User: The target is an ANTAR domain-containing protein from Mycolicibacter kumamotonensis, possibly just one domain of it.
Target sequence: MKTTHTRTREQHMADVAAATLHRLDILVEELEALHFQLMMLGDFTHDTDTDLAHALMNAAFAAQVIGSEQVNELVERVAATLPVRPAEGWSAA
Starting antibody Fv: VH: EVKLVESGGGLVKLGGSLKLSCAASGFTFRYYIMSWVRQTPEKRLELVAAIYGRSGVAYYPDTVKGLFTISRDNAKNTLYLQMSRLKSEDTALYYCTRIKSSSPYDMSLDYWGQGTSVTVSS VL: DIVLTQSTSSLSASLGDRVTITCRASQDYGNSLSWYQQRPDGTVKLLIYYASNLQSGVPSRFSGSGSGTDYSLTITNLEQEDIATYFCQQYGGSFRITFGGGTKLEIK

Predicted starting complex, target first:
């Protein structure tokens, strides 16, 4: 018979991973919009102020780095090692 | 293994409409910016549209803005291109492409489908 | 607008040769330049990204170099499978992705 501490800890970490992926989805959605808007501003200013255009592109790039799929992939790799996740057929409605 | 499979191309009359599809597999689709690139009969490649994974924010070059609509269904791992008021210059081989995300300094197209042919006739 | 010029539209070489394909950009957008191989059957592969980084799974006989406005793809020890058209591509911000006109490589 397994102890409740072992199952509870693994279930808790699965919940943390799921919550992390959910928070990343929310954050990345906003960072994608910000990246697009900053790139548009940089493109608009490129012919009139090249230094400002480059600064805007660098700011967009920083937003992209924070929301990168590399971070999502790391959390997914951790989540894939955990035993407790909703079954494919589970209706989470 | 990453796989992109386009469909929906064909012969269409001038002024007509056509919807292309791209089935994606082998990666977490919603994490990636997806795009359509076309190759004209003159063999020139050009970006037609791109769409972000989570927000659905889309980019169009001026040549197709207001005429084409890129969309995606992340639950079905499918990318779409709705084309409207087709002109002869829209005749091309249309590729589904994935934008590389492993380098924050790069916007390269690391996987391409086989392409689907669109011919606009008068 | 970025214009990419591949001044050589067609190139012929022998098996085992070393060839260099050039690409010139009208503007300097840093090393945001990529190289693609399109085989005769239409399949397209990324070869080089960020001017000089070799894409995973691409043979080491392919290399990229250059900076500013002048870029090159070098292929050594040409093999029969290298028959293809090679495109450069530059990213100029806001999804401005521009392709060169292509260089068709034939092997005698």
């Amino acid at each position: 018979m397994k102890t409740t501490h072992t199952r509870t800890r693994e279930q808790h970490m699965a919940d943390v991973a799921a919550a992390t992926l959910h928070r990343l989805d929310i954050l990345v959605e906003e960072l994608e919009a910000l990246h697009f808007q900053l790139m548009m501003l940089g493109d608009f200013t490129h012919d009139t102020d090249t230094d400002l255009a480059h600064a805007l592109m660098n700011a967009a790039f920083a937003a992209q780095v924070i929301g990168s799929e590399q971070v999502n992939e790391l959390v997914e790799r951790v989540a894939a090692t955990l035993p407790v996740r909703p079954a494919e057929g589970w209706s989470a409605a | 293994e990453v796989k992109l499979v386009e469909s929906g191309g064909g012969l269409v009359k001038l002024g007509g409409s056509l919807k292309l599809s791209c089935a994606a597999s082998g990666f977490t689709f919603r994490y990636y910016i997806m795009s359509w690139v076309r190759q004209t009969p003159e063999k020139r490649l050009e970006l037609v549209a791109a769409i972000y994974g989570r927000s659905g924010v889309a980019y169009y070059p001026d040549t197709v803005k207001g005429l084409f609509t890129i969309s995606r269904d992340n639950a079905k791992n499918t990318l779409y291109l709705q084309m409207s008021r087709l002109k002869s210059e829209d005749t091309a081989l249309y590729y589904c492409t994935r934008i590389k995300s492993s380098s924050p300094y790069d916007m390269s197209l690391d996987y391409w489908g086989q392409g689907t042919s669109v011919t606009v006739s008068s | 607008d970025i214009v990419l010029t591949q001044s050589t539209s067609s190139l012929s070489a022998s098996l085992g040769d070393r060839v260099t394909i050039t690409c010139r950009a009208s503007q300097d957008y840093g090393n945001s330049l990529s190289w693609y191989q399109q085989r005769p059957d239409g399949t397209v592969k990324l070869l080089i990204y960020y001017a000089s980084n070799l894409q995973s799974g691409v043979p080491s006989r392919f290399s990229g170099s250059g900076s500013g406005t002048d870029y090159s793809l070098t292929i050594t020890n040409l093999e029969q499978e290298d028959i293809a058209t090679y495109f450069c591509q530059q990213y100029g911000g806001s999804f401005r992705i521009t392709f060169g006109g292509g260089t068709k490589l034939e092997i005698k």
What is the site like?

Advisor: It is mostly helical, combining acidic residues such as D25, E29, E32 and D43 with hydrophobic ones such as F36, M39 and F61. Binder residues carry HC or LC for heavy or light chain, while unmarked residues are the target's. Numbering is sequential along each chain. All structures and binding outcomes here are computed, not measured.

User: HC Y52 lies against E32, H35 and F36, hydrogen bonding to H35. HC R54 pairs with D25 and contacts V28, E32 and N72. How does a variant with HC Y52T and HC R54Y compare with the start?

Advisor: It is predicted to bind far more weakly, with no reliable placement on the target. Losing the ring at HC 52, the charge at HC 54, or both could be responsible.

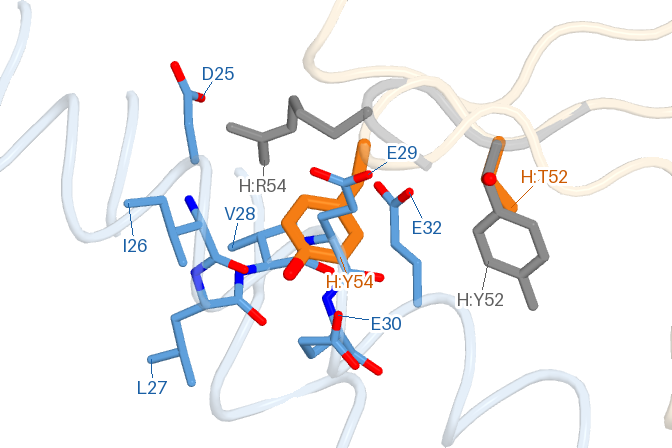
HC Y52T and HC R54Y are overlaid on the earlier pose near D25, V28, E29 and E32, with old side chains gray, new ones orange and target residues blue. These views use one predicted model apiece and draw its polar contacts as dashes; the text counts only contacts that most of the models share.

User: HC S101 has no consistent target contact. Does HC S101Q improve the binder?

Advisor: It appears so in the predictions, and this becomes the working design. Glutamine hydrogen bonds to H35 and rests against F61, probably spanning a gap too wide for serine.

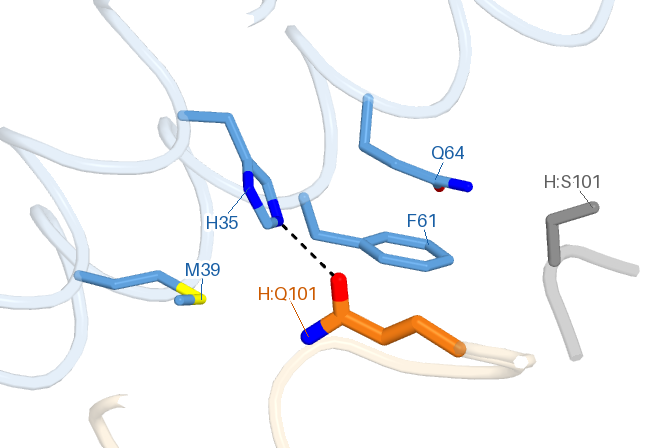
HC S101Q is shown with H35, M39, F61 and Q64, the earlier binder overlaid on the variant's pose.

User: HC S55 nestles against E29 and E32, hydrogen bonding to E32 through both backbone and side chain. Does HC S55R reduce the hold?

Advisor: Yes, the predicted hold drops sharply. Arginine forms a salt bridge with E29 but loses the E32 bonds. A close polar fit seems to matter more here than complementary charge.

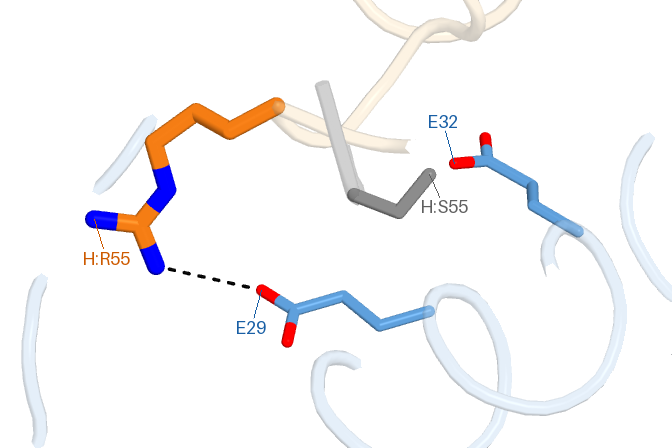
HC S55R is shown beside E29 and E32.

User: HC V57 touches F36, and HC S102 only grazes F61. Verdict on HC V57I with HC S102T?

Advisor: Computed to be beneficial, so both swaps join the working design. Isoleucine reaches A33 as well as F36, threonine still only grazes F61, and HC P104 gains contact with M57. Fuller hydrophobic packing may explain it, though neither swap can be credited alone.

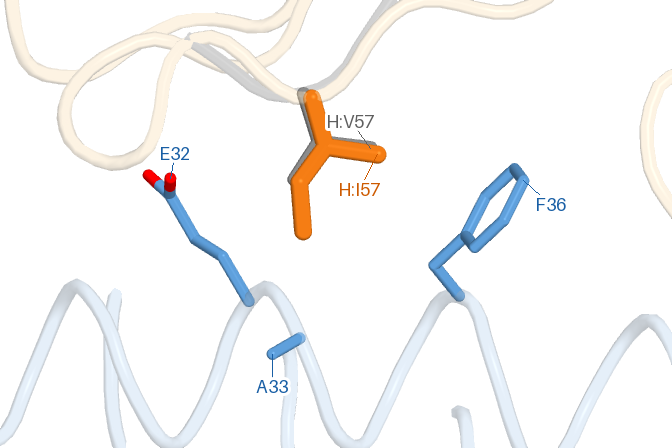
HC V57I is shown with E32, A33 and F36.

User: HC I57 now covers A33 and F36, while HC S103 brushes F61. Would HC I57P with HC S103D compromise the hold?

Advisor: Yes, severely, by prediction. Proline loses A33, aspartate adds no real contact, and HC P104 slips off M57. Proline may distort CDR-H2, or the added negative charge may suit this acidic target poorly.

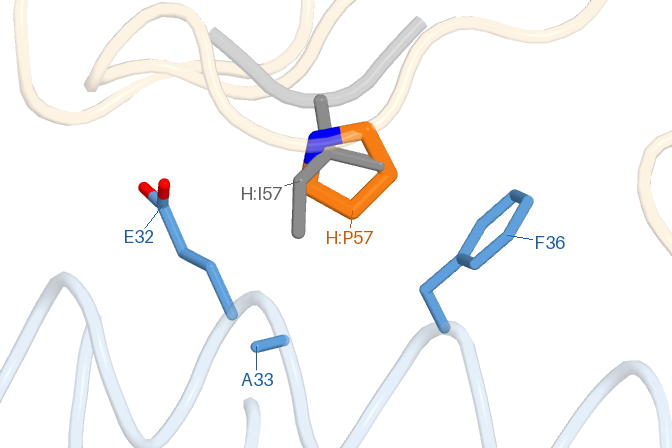
HC I57P is shown with E32, A33 and F36.

User: HC Y52 sits on E32, H35 and F36, and LC F95 on F36 and M39. Is HC Y52P with LC F95Y a downgrade?

Advisor: Yes, a large predicted downgrade, with no dependable pose. Proline removes a ring and its hydrogen bond, while tyrosine brings a hydroxyl to a hydrophobic patch. Either could disturb the fit around F36.

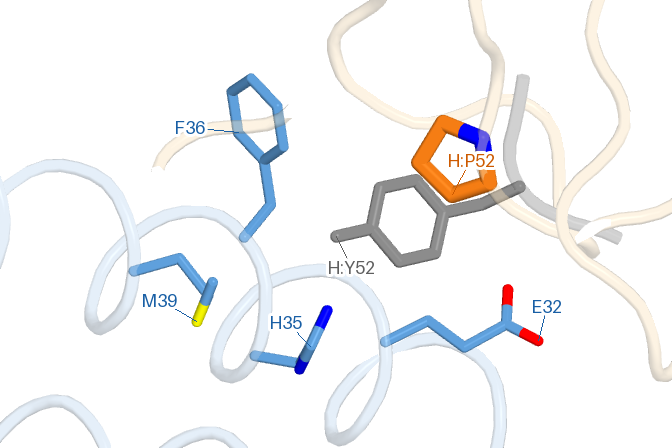
HC Y52P is shown with E32, H35, F36 and M39.

User: LC S94 touches M40 and D43. How does LC S94R bind when combined with HC Y52N, which replaces the ring against H35 and F36?

Advisor: Far more weakly than the working design, the predictions say, and its position is again uncertain. Asparagine can hydrogen bond but probably cannot replace the ring's broad surface. Arginine's own effect cannot be separated out.

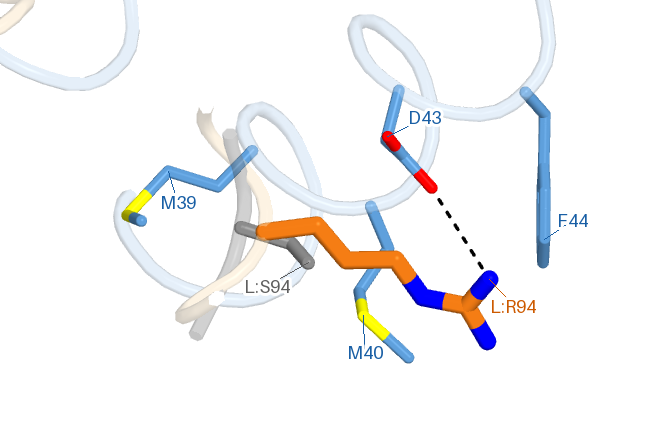
LC S94R is shown with M39, M40, D43 and F44.

User: HC Y31 touches N72 and hydrogen bonds to E76. Is the binder improved by HC Y31W plus HC Y52H, a smaller ring against H35 and F36?

Advisor: It appears not; predicted binding worsens. Tryptophan contacts N72 and E76 without the hydrogen bond. Histidine keeps the H35 bond and touches E32 and F36, but packs less against H35. The loss is milder than in the other HC 52 variants, which suggests a ring helps, though the accompanying swaps differ.

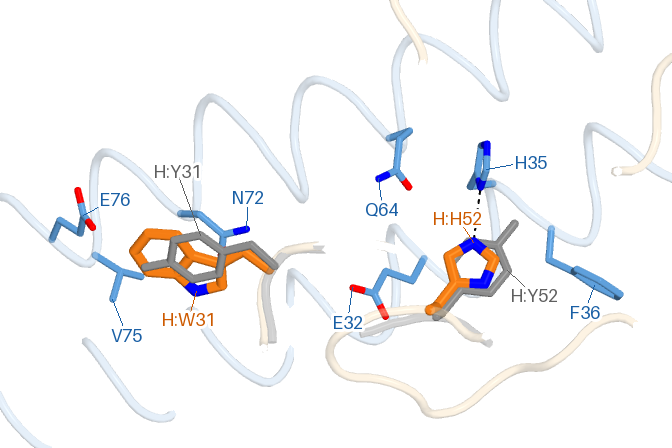
HC Y52H and HC Y31W are shown with E32, H35, F36, N72 and E76.

User: HC S103 has only glancing contact with F61, as LC Y91 does with M39. Do HC S103G and LC Y91S together reduce the hold?

Advisor: No, the modelled hold becomes firmer, and the working design takes both. Neither new residue makes substantial contact. Elsewhere, HC Y105 gains a hydrogen bond to H54, HC Y52 gains one to the F36 backbone, and LC Y29 meets H46. Smaller residues may let the neighboring loops settle closer.

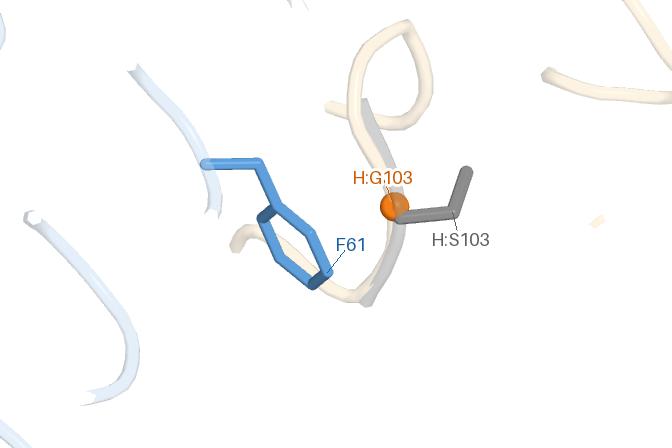
HC S103G is shown beside F61.

User: HC S55 hydrogen bonds to E32, and LC R96 forms a salt bridge with D43. Verdict on HC S55G with LC R96Y?

Advisor: Detrimental, as modelled. Glycine makes no lasting contact, and tyrosine touches D43 without pairing charges. HC R30 also switches from D25 to E76. A new backbone bond from HC G53 to E32 apparently cannot offset the lost polar anchors.

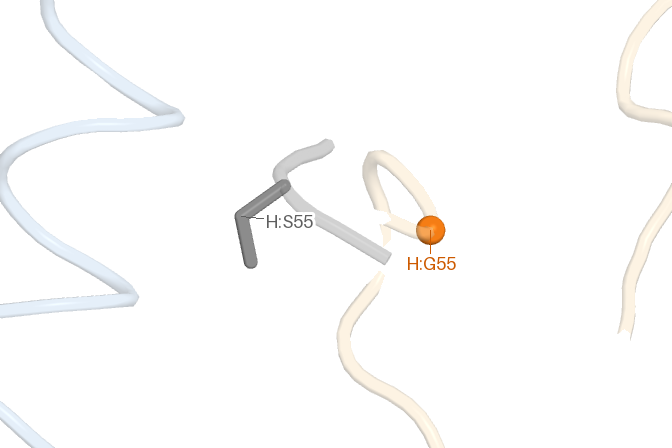
HC S55G is shown with the earlier binder overlaid on the variant's pose and no target residue near enough to draw.

User: HC R30 pairs with D25, and LC F95 lies on F36 and M39. Would HC R30H with LC F95W compromise the hold?

Advisor: Yes, it is expected to weaken. Histidine, shorter and mostly neutral, loses D25, while tryptophan keeps F36 but loses M39. Both losses could contribute.

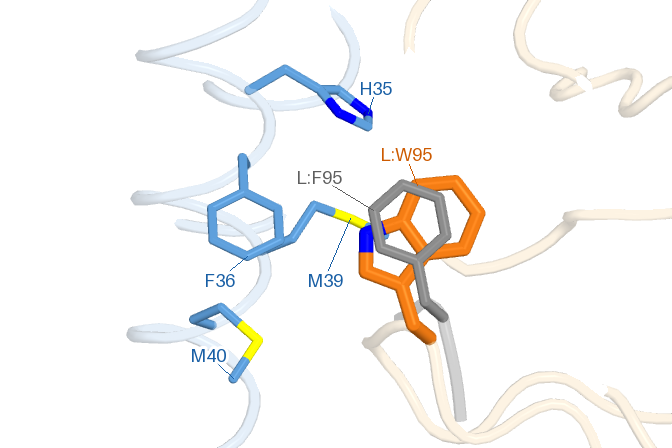
LC F95W is shown with H35, F36, M39 and M40.

User: HC Q101 bonds to H35 and touches F61, which HC G103 just skims. Is HC Q101I with HC G103P a downgrade?

Advisor: Yes, a steep one in the predictions. Isoleucine contacts F61 and Q64 but cannot hydrogen bond to H35. Proline reaches V65, while HC P104 loses M57, N58 and F61. CDR-H3 seems to rearrange, and its new contacts do not compensate.

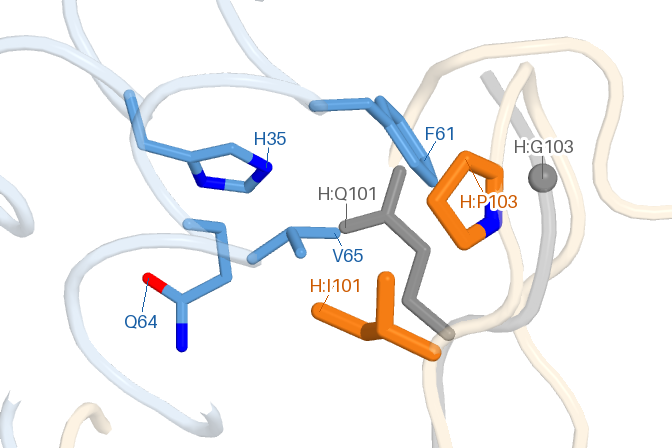
HC Q101I and HC G103P are shown with H35, F61, Q64 and V65.

User: How does HC G103W alone compare, replacing the glycine at the edge of F61?

Advisor: It is predicted to bind more weakly than the working design. Despite its size, tryptophan hardly contacts F61, and HC P104 loses M57. Bulk here probably nudges the loop out of place.

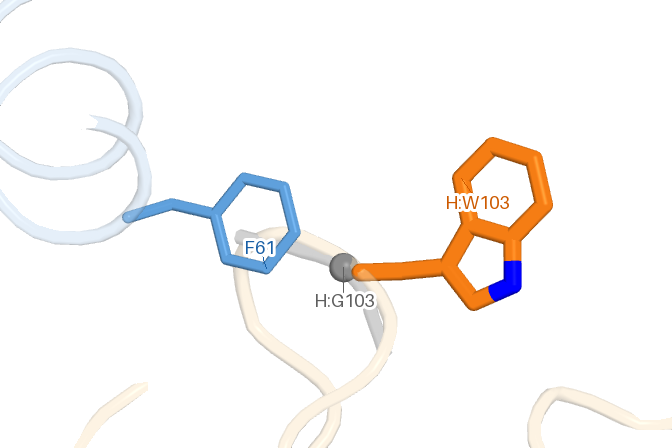
HC G103W is shown beside F61.

User: HC Y31 contacts N72 and bonds to E76. HC R54 pairs with D25, touches V28 and E29, and bonds to E32 and N72. Do HC Y31L and HC R54K improve things?

Advisor: Apparently not; computed binding worsens. Leucine keeps only N72. Lysine retains the D25 salt bridge, V28 contact and backbone bond to E32, but loses E29 and N72. HC R30 also loses D25. This suggests the hydrogen bonding of the original side chains matters beyond bulk and charge.

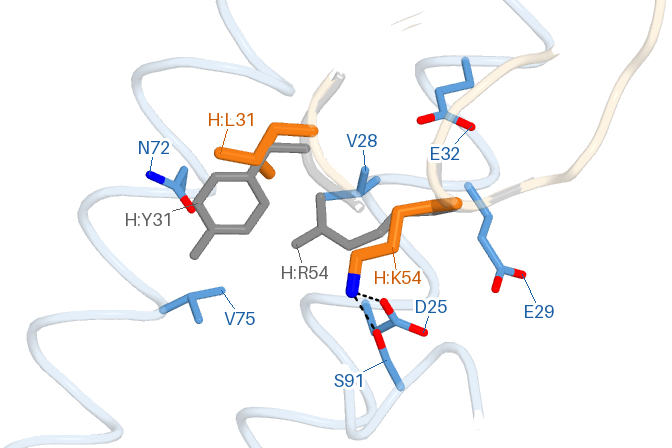
HC R54K and HC Y31L are shown with D25, V28, E29, E32 and N72.

User: HC S55 fits against E29 and bonds twice to E32. Does HC S55E reduce the hold?

Advisor: Yes, the predicted hold is reduced. Glutamate keeps the backbone bond to E32 but loses the side-chain one. It also places a negative charge near E29, which likely repels it.

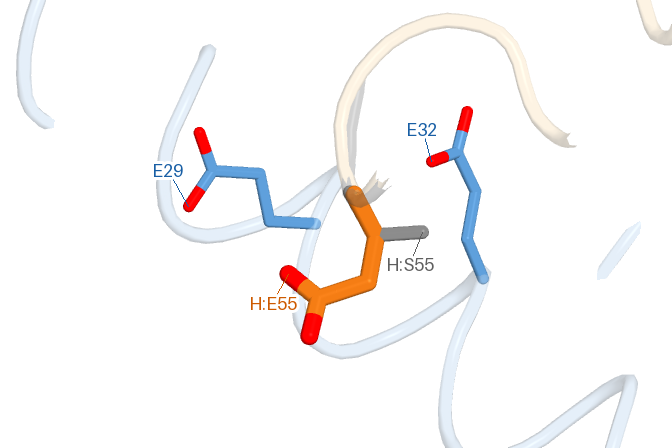
HC S55E is shown beside E29 and E32.

User: Which design comes out best overall?

Advisor: The one carrying HC V57I, HC S101Q, HC S102T, HC S103G and LC Y91S. It is predicted to bind far better than the start, with a confidently modelled interface.
Its sequence: VH: EVKLVESGGGLVKLGGSLKLSCAASGFTFRYYIMSWVRQTPEKRLELVAAIYGRSGIAYYPDTVKGLFTISRDNAKNTLYLQMSRLKSEDTALYYCTRIKQTGPYDMSLDYWGQGTSVTVSS VL: DIVLTQSTSSLSASLGDRVTITCRASQDYGNSLSWYQQRPDGTVKLLIYYASNLQSGVPSRFSGSGSGTDYSLTITNLEQEDIATYFCQQSGGSFRITFGGGTKLEIK

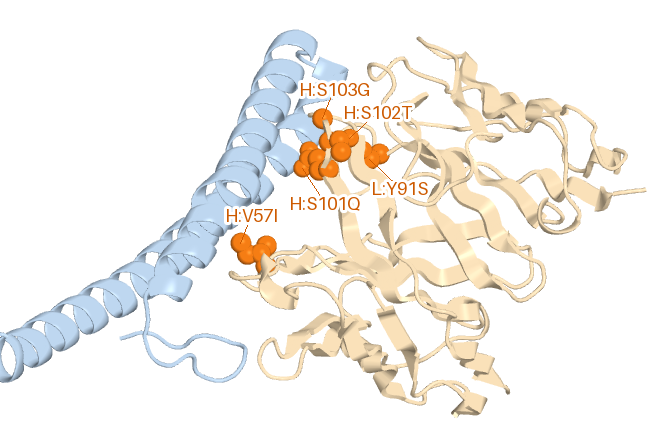
The whole final complex shows the target in pale blue, the binder in pale orange and the changed side chains as orange spheres.

User: What does this target want from a binder?

Advisor: The predictions favor aromatic and hydrophobic side chains around F36: tyrosine at HC 52, which also bonds to H35, isoleucine at HC 57, tyrosine at HC 59 and phenylalanine at LC 95. Around them, they favor arginines at HC 30 and HC 54 for D25 and at LC 96 for D43, tyrosine at HC 31 for E76, and a small hydrogen-bonding serine at HC 55 for E32.

In CDR-H3, they favor glutamine at HC 101 to link H35 and F61, and glycine at HC 103, with HC P104 and HC Y105 lying against H54 to F61.

They disfavor long charged residues at HC 55 and bulk at HC 103. Variants that lose the ring at HC 52 or put proline at HC 57 or HC 103 also fare poorly, although those swaps only appear in pairs, so their individual costs are less certain.